Scientist: The target is UPF0122 protein GX253_02225 from Synergistaceae: MQDTDPLFQRIRDGRLLDLYGSLITEKQRLACEMVLLGDFSLAEAAESLKVSRQGVHDLITRAREHMENAEKALGLIEKEKKLEEIRRMLDEARDRLPEDFYKNMKKLLEA

The starting minibinder is: SKEGQEALQALVKQFRRAVRTMKKNGATVEEVRAEKDRMIAKIRSVDAPSEKKDDAIQLVEDAFERFKRQ

Predicted starting complex, target first:
């Protein structure tokens, strides 16, 4: 999906936070969670975090840069996509597989 | 279309704000789940590509999961 797709970017932001939220500051993480995931306005987040609206914007911008850089280096979102594809293929083939094999594969794919 | 995508974004925003209000008012998980299901039905009725509707539904499901964790 194109980088300019707002819905795609919002899903990506959530995945970035799930995978890389420990690599950013607590204040950065809270700003991202409020605005990107919780649909707080910048003004609402600024009031809650006791910073300016520009401060919230800067927190989010820096946080996204850090998490995207981590994704460029580690590719965990891309790996998760491959695991999701494998899960789908396994489920699609379930009725053609021995039950023990299917259950063992599902257990290995647990995150 | 641009109109369909804007409608999907508005519905996601509407749901996220509803969850925030419902949480403030002490709504149960089942009440929020009912609102989630209602919103998903509205998203499915939008004239937009299936891929875009699936994205909007994912955002709605993610918001519900965050509510449950709180």
């Amino acid at each position: 999906m194109q980088d300019t797709d707002p819905l795609f970017q919002r899903i990506r932001d959530g995945r970035l936070l799930d995978l890389y939220g420990s690599l950013i500051t607590e204040k950065q993480r809270l700003a991202c969670e409020m605005v990107l995931l919780g649909d707080f306005s910048l003004a609402e987040a600024a009031e809650s975090l006791k910073v300016s609206r520009q401060g919230v914007h800067d927190l989010i911008t820096r946080a996204r840069e850090h998490m995207e850089n981590a994704e460029k280096a580690l590719g965990l979102i891309e790996k998760e996509k491959k695991l999701e594809e494998i899960r789908r293929m396994l489920d699609e083939a379930r009725d053609r597989l021995p039950e023990d094999f299917y259950k063992n594969m599902k257990k290995l794919l647990e995150a | 279309s641009k109109e369909g995508q804007e409608a999907l974004q508005a519905l996601v925003k509407q749901f996220r704000r509803a969850v925030r209000t419902m949480k403030k008012n002490g709504a149960t998980v089942e009440e929020v789940r009912a609102e989630k299901d209602r919103m998903i039905a509205k998203i499915r009725s939008v004239d937009a590509p299936s891929e875009k509707k699936d994205d909007a539904i994912q955002l709605v499901e993610d918001a519900f999961e965050r509510f449950k964790r709180q």

Nothing here is measured; all structures and effects on binding are computed predictions.

The first step is Glu51Met, at a position in the binder's third helix with no lasting target contact. Does it raise binding?

Colleague: It doesn't; predicted binding is flat. Methionine finds no regular partner either, so the starting design remains the parent, the best design so far.

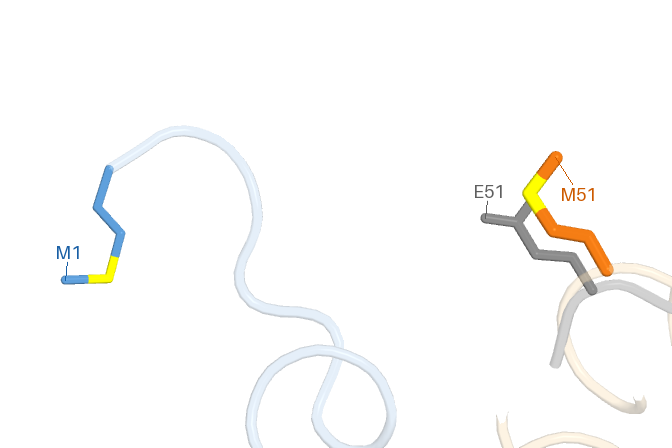
Glu51Met is shown with target Met1, with the old side chain gray, the new one orange and the target blue. Throughout, dashed lines are the polar contacts of just the one model drawn; only those that persist from model to model count as bonds in the text.

Scientist: Binder Arg17, in the first helix, grazes target Asp39, while binder Leu59, in the third, rests against target Leu7, Arg10 and Ile11. Would you expect Arg17Glu with Leu59Tyr to destabilise the complex?

Colleague: Yes, it is predicted to be less stable, and the parent stays. No reliable bound arrangement emerges. Glutamate may repel target Asp39, or tyrosine may be too bulky, but this step cannot separate them.

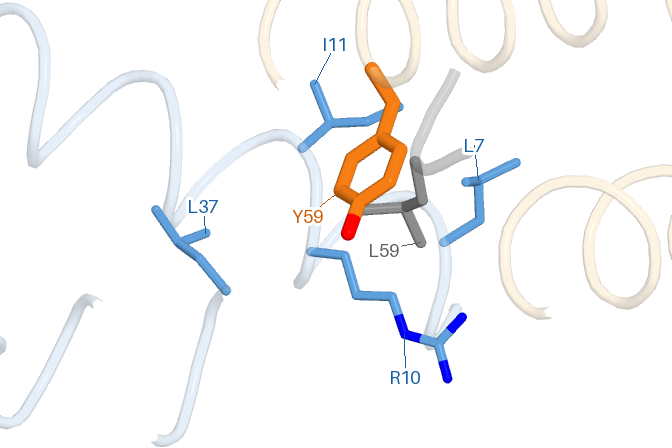
Leu59Tyr is shown with target Leu7, Arg10, Ile11 and Leu37.

Scientist: Back at the binder's unengaged Glu51, does Glu51Lys favour or disfavour binding?

Colleague: Neither, in the prediction, so it is not kept. Lysine only brushes target Gln2, suggesting that charge matters little here.

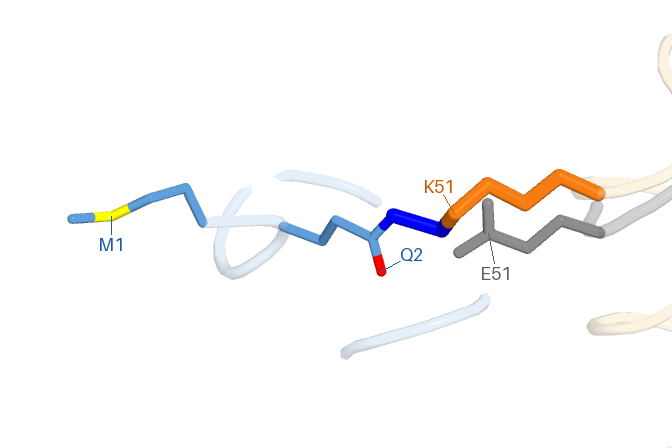
Glu51Lys is shown with target Met1 and Gln2.

Scientist: Which direction does binding move with Glu51Ile plus Gln58Glu? In the binder's third helix, Glu51 has no partner and Gln58 lies against target Ile11.

Colleague: Upward, as modelled, making this the parent. Binder Glu58 keeps that packing and adds a salt bridge to target Arg15, while binder Ile51 stays unengaged. Elsewhere, binder Arg66 gains a hydrogen bond to the target's Gly14 backbone, and binder Leu8 leaves target Leu7. The salt bridge is a plausible cause, though the changes come together.

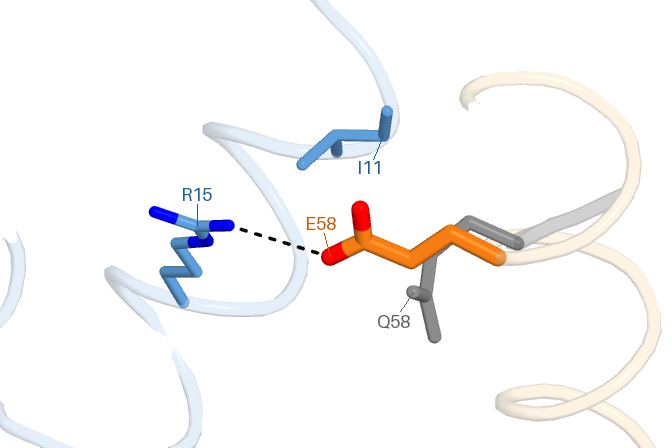
Gln58Glu is shown with target Ile11 and Arg15.

Scientist: Binder Arg17 just reaches target Asp39. Is binding lower or higher after Arg17Lys?

Colleague: Lower, by prediction, so arginine stays. Lysine makes the same glancing contact, and binder Leu8 regains target Leu7. These contacts don't explain the loss.

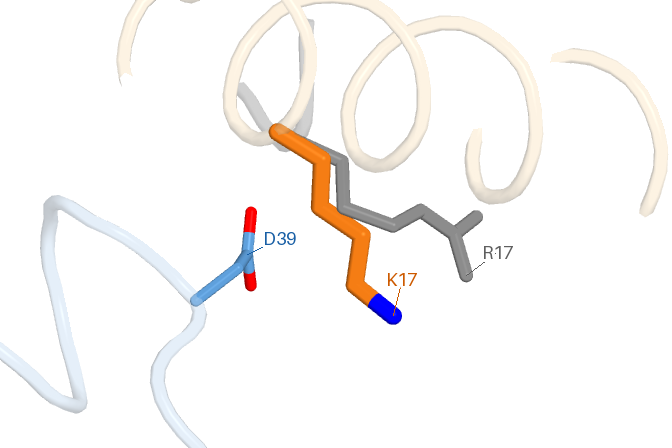
Arg17Lys is shown with target Asp39.

Scientist: Binder Arg69, late in the third helix, forms a salt bridge with target Asp18. Say whether Arg69Glu raises binding.

Colleague: It doesn't; it lowers predicted binding and is dropped. The binder's placement becomes uncertain, perhaps because one negative charge now faces another.

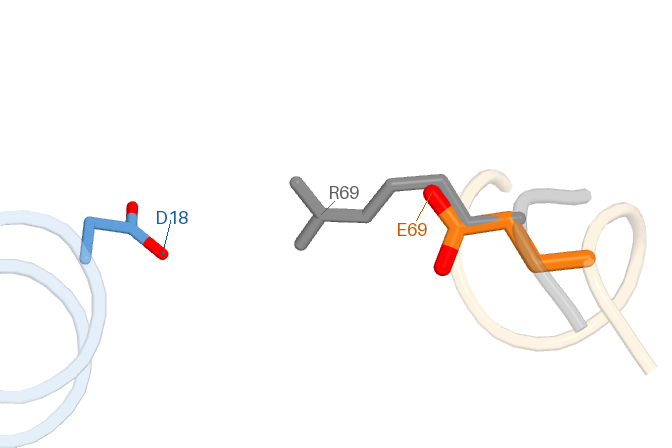
Arg69Glu is shown with target Asp18.

Scientist: Binder Gln9, in the first helix, sits against target Pro6 and Leu7. Would you expect Gln9Glu to destabilise the complex?

Colleague: No, the modelled complex is stabilised, and this becomes the parent. Glutamate keeps both contacts, despite lying near the like charge of target Asp5. Binder Gln5 gains a hydrogen bond to that aspartate, and binder Leu8 settles against target Leu7. Better seating of the helix may outweigh the repulsion.

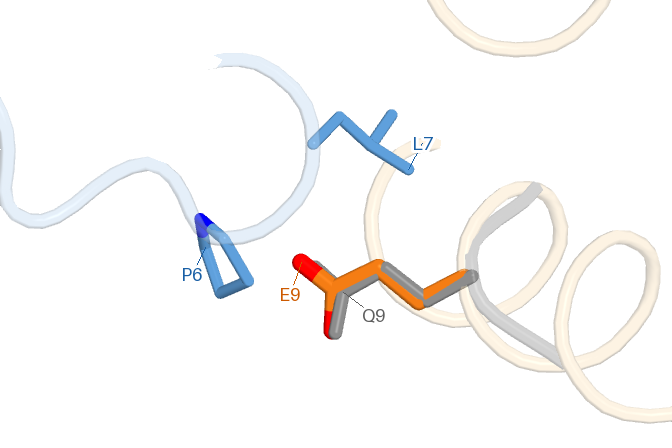
Gln9Glu is shown with target Pro6 and Leu7.

Scientist: One turn along, binder Lys13 skims target Asp39. Comment on whether Lys13Tyr favours or disfavours binding.

Colleague: It strongly disfavours predicted binding, so lysine stays. No dependable complex emerges. So light a contact hardly explains this, though a rigid aromatic ring may not fit where flexible lysine does.

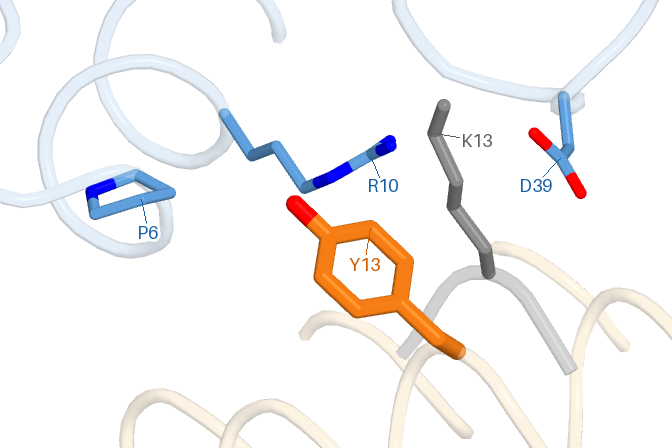
Lys13Tyr is shown with target Pro6, Arg10 and Asp39.

Scientist: Binder Glu58 leans on target Ile11 and pairs with target Arg15. Which way does binding move with Glu58Ala?

Colleague: Downward, as computed, and the parent stands. Alanine loses the salt bridge and scarcely reaches the isoleucine. This isolates position 58 and suggests that glutamate's charge and reach are useful.

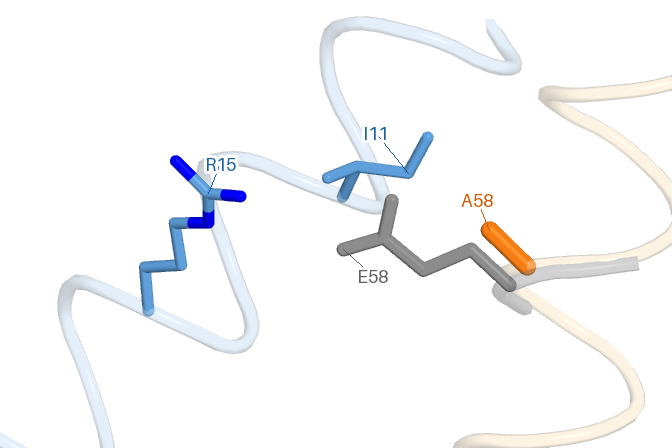
Glu58Ala is shown with target Ile11 and Arg15.

Scientist: Binder Arg20, in the first helix, lies on target Phe40 and forms a salt bridge with target Glu44. Is binding lower or higher after Arg20Met?

Colleague: Far lower in the prediction, so arginine is retained. The variant has no well-defined bound position. Methionine could cover an aromatic ring but cannot pair with an acid, so the charge probably matters.

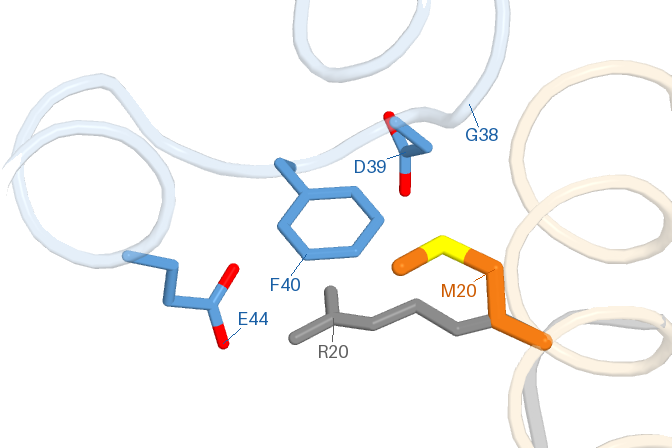
Arg20Met, laid onto the parent's pose, is shown with target Gly38, Asp39, Phe40 and Glu44.

Scientist: Binder Asp55, in the third helix, contacts target Ile11 and sits near another acid, target Asp5. Does Asp55Ile raise binding?

Colleague: It doesn't; computed binding is about level, and the parent stays. Isoleucine removes the like-charge pairing and packs against target Leu7 and Phe8 instead. Binder Arg17 also gains packing with target Asp39 and a salt bridge to target Glu44. Why these bring no benefit is unclear.

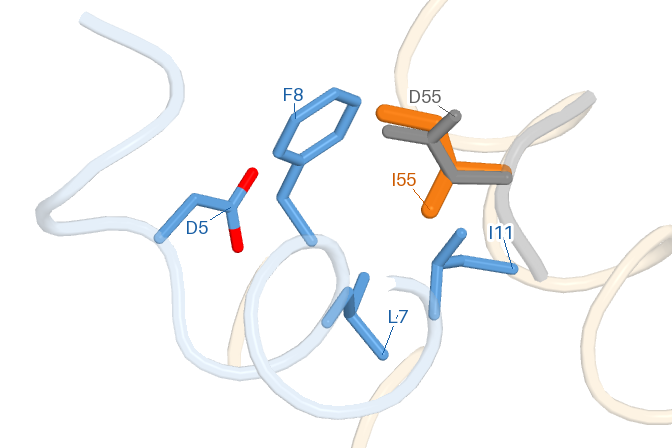
Asp55Ile is shown with target Asp5, Leu7, Phe8 and Ile11.

Scientist: Binder Leu59 nestles among target Leu7, Arg10 and Ile11. Would you expect Leu59Tyr alone to destabilise the complex?

Colleague: Yes, severely, according to the prediction, so leucine stays. The binder can no longer be placed with confidence. This largely nonpolar patch probably fits leucine but not a larger ring with a polar tip. Tyrosine could thus account for the earlier loss alongside Arg17Glu, whose own effect remains unknown.

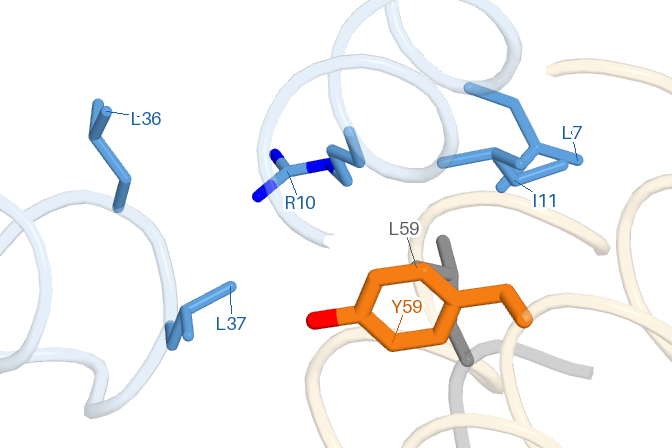
Leu59Tyr is shown with target Leu7, Arg10, Ile11, Leu36 and Leu37.

Scientist: Binder Arg66, in the third helix, hydrogen-bonds to the target's Gly14 backbone, pairs with its Asp18 and rests on its Leu37. Does Arg66His favour or disfavour binding?

Colleague: It heavily disfavours modelled binding and is discarded. The bound arrangement is unresolved. Histidine is shorter and mostly uncharged, so it probably cannot do all three jobs.

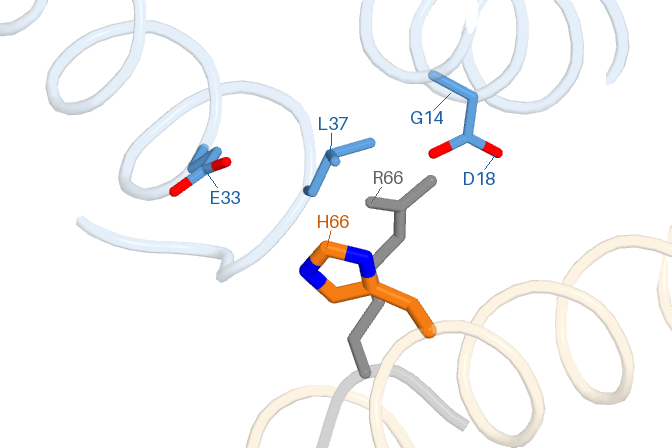
Arg66His is shown with target Gly14, Asp18, Glu33 and Leu37.

Scientist: Binder Arg16, in the first helix, hydrogen-bonds to the backbone of target Leu36 and Leu37, packs against the latter and lies near target Arg10. Binder Leu59 covers target Leu7, Arg10 and Ile11. Where does binding move with Arg16Pro plus Leu59Asp?

Colleague: Sharply downward, as predicted, and neither is kept. No convincing complex forms. Proline may distort the helix and cannot donate those hydrogen bonds, while aspartate would put a charge against nonpolar side chains. Either could be responsible.

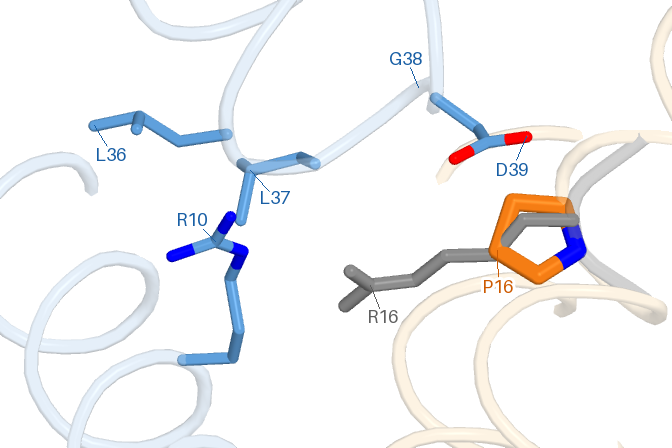
Arg16Pro, laid onto the parent's pose, is shown with target Arg10, Leu36, Leu37, Gly38 and Asp39.

Scientist: Binder Glu9 contacts target Pro6 and Leu7, and binder Glu58 engages target Ile11 and Arg15. Is binding lower or higher after Glu9Tyr with Glu58Asp?

Colleague: Predicted binding is much lower, so the parent holds. Tyrosine keeps both packing partners, but aspartate has no lasting contact, apparently being too short despite its charge. That may contribute, though tyrosine could share the blame.

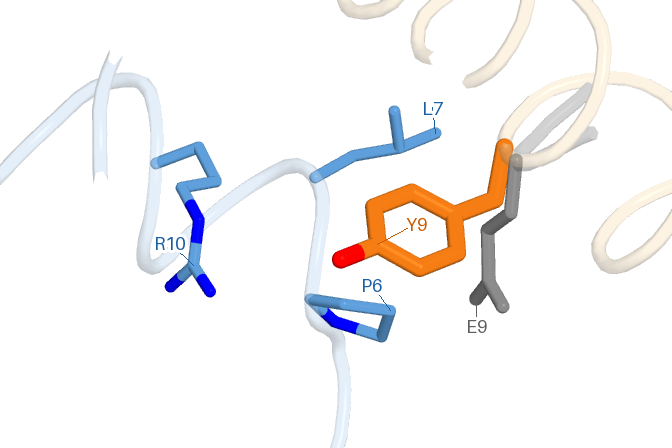
Glu9Tyr is shown with target Pro6, Leu7 and Arg10.

Scientist: Binder Gln5, early in the first helix, hydrogen-bonds to target Asp5, and binder Arg69 pairs with target Asp18. Say whether Gln5Asn with Arg69Ser raises binding.

Colleague: It doesn't; expected binding is about the same, and the parent stays. Neither new residue holds a contact. Binder Glu9 shifts from target Asp5 and Leu7 into a salt bridge with target Arg10, which binder Lys13 also meets, while binder Arg17 loses its bridge to target Asp39. The lost contacts seem either dispensable or offset by the new ones.

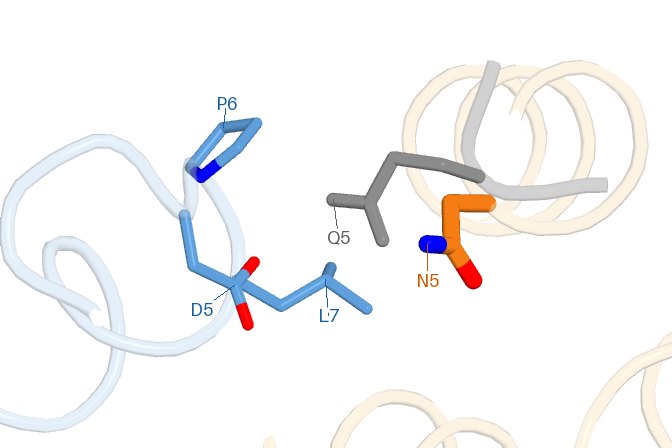
Gln5Asn is shown with target Asp5, Pro6 and Leu7.

Scientist: Binder Arg16 holds the backbone of target Leu36 and Leu37, near the positive target Arg10. Would you expect Arg16Lys to destabilise the complex?

Colleague: No, it is predicted to be stabilised, and the change is kept. Lysine preserves the hydrogen bonds and the packing against target Leu37, adds target Gly38 and avoids the close approach to target Arg10. Binder Arg17 gains packing with target Asp39, and binder Arg20 a salt bridge to it. Less repulsion and a closer fit may explain the gain.

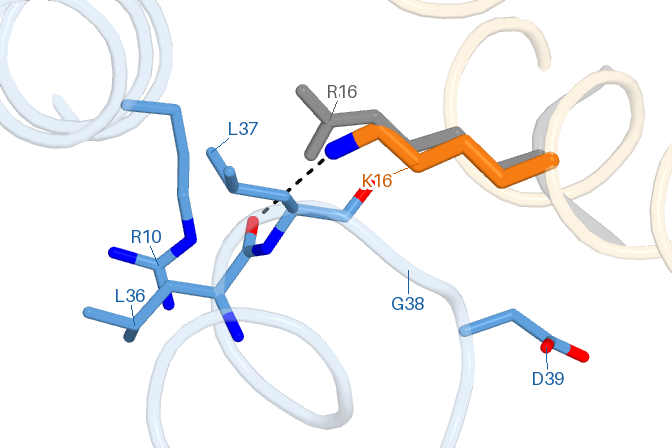
Arg16Lys is shown with target Arg10, Leu36, Leu37, Gly38 and Asp39.

Scientist: Which design is best overall?

Colleague: The one carrying Gln9Glu, Arg16Lys, Glu51Ile and Gln58Glu, with a confidently modelled interface and far better predicted binding than the start: SKEGQEALEALVKQFKRAVRTMKKNGATVEEVRAEKDRMIAKIRSVDAPSIKKDDAIELVEDAFERFKRQ

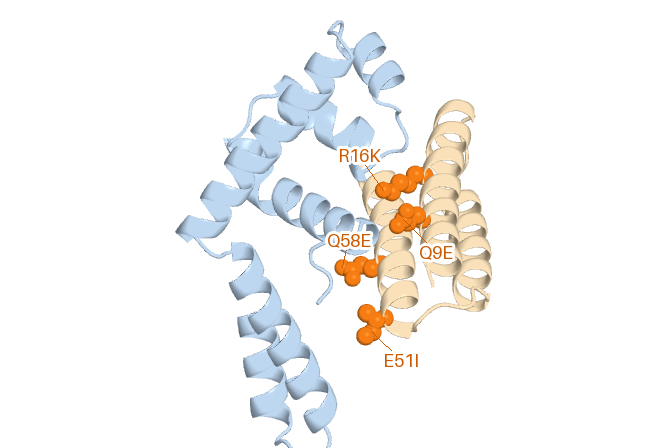
The final complex shows the target in pale blue and the binder in pale orange, with side chains that differ from the start as orange spheres.

Scientist: What does this target want from a binder?

Colleague: The predictions favour compact nonpolar packing flanked by long, charged side chains. On the binder's third helix, that means Leu59 against target Leu7, Arg10 and Ile11, glutamate at 58 reaching target Arg15, and arginine at 66 spanning target Gly14, Asp18 and Leu37. On its first helix, they favour glutamate at 9, lysine at 16 for the backbone of target Leu36 and Leu37, and arginines at 17 and 20 facing target Asp39 and Glu44.

They disfavour tyrosine at binder positions 13 and 59, short side chains at 58, lysine at 17, methionine at 20, histidine at 66 and glutamate at 69. Proline at 16 and aspartate at 59 are suspect, though only tried together. Binder position 51 appears tolerant, and 55 takes aspartate or isoleucine about equally well.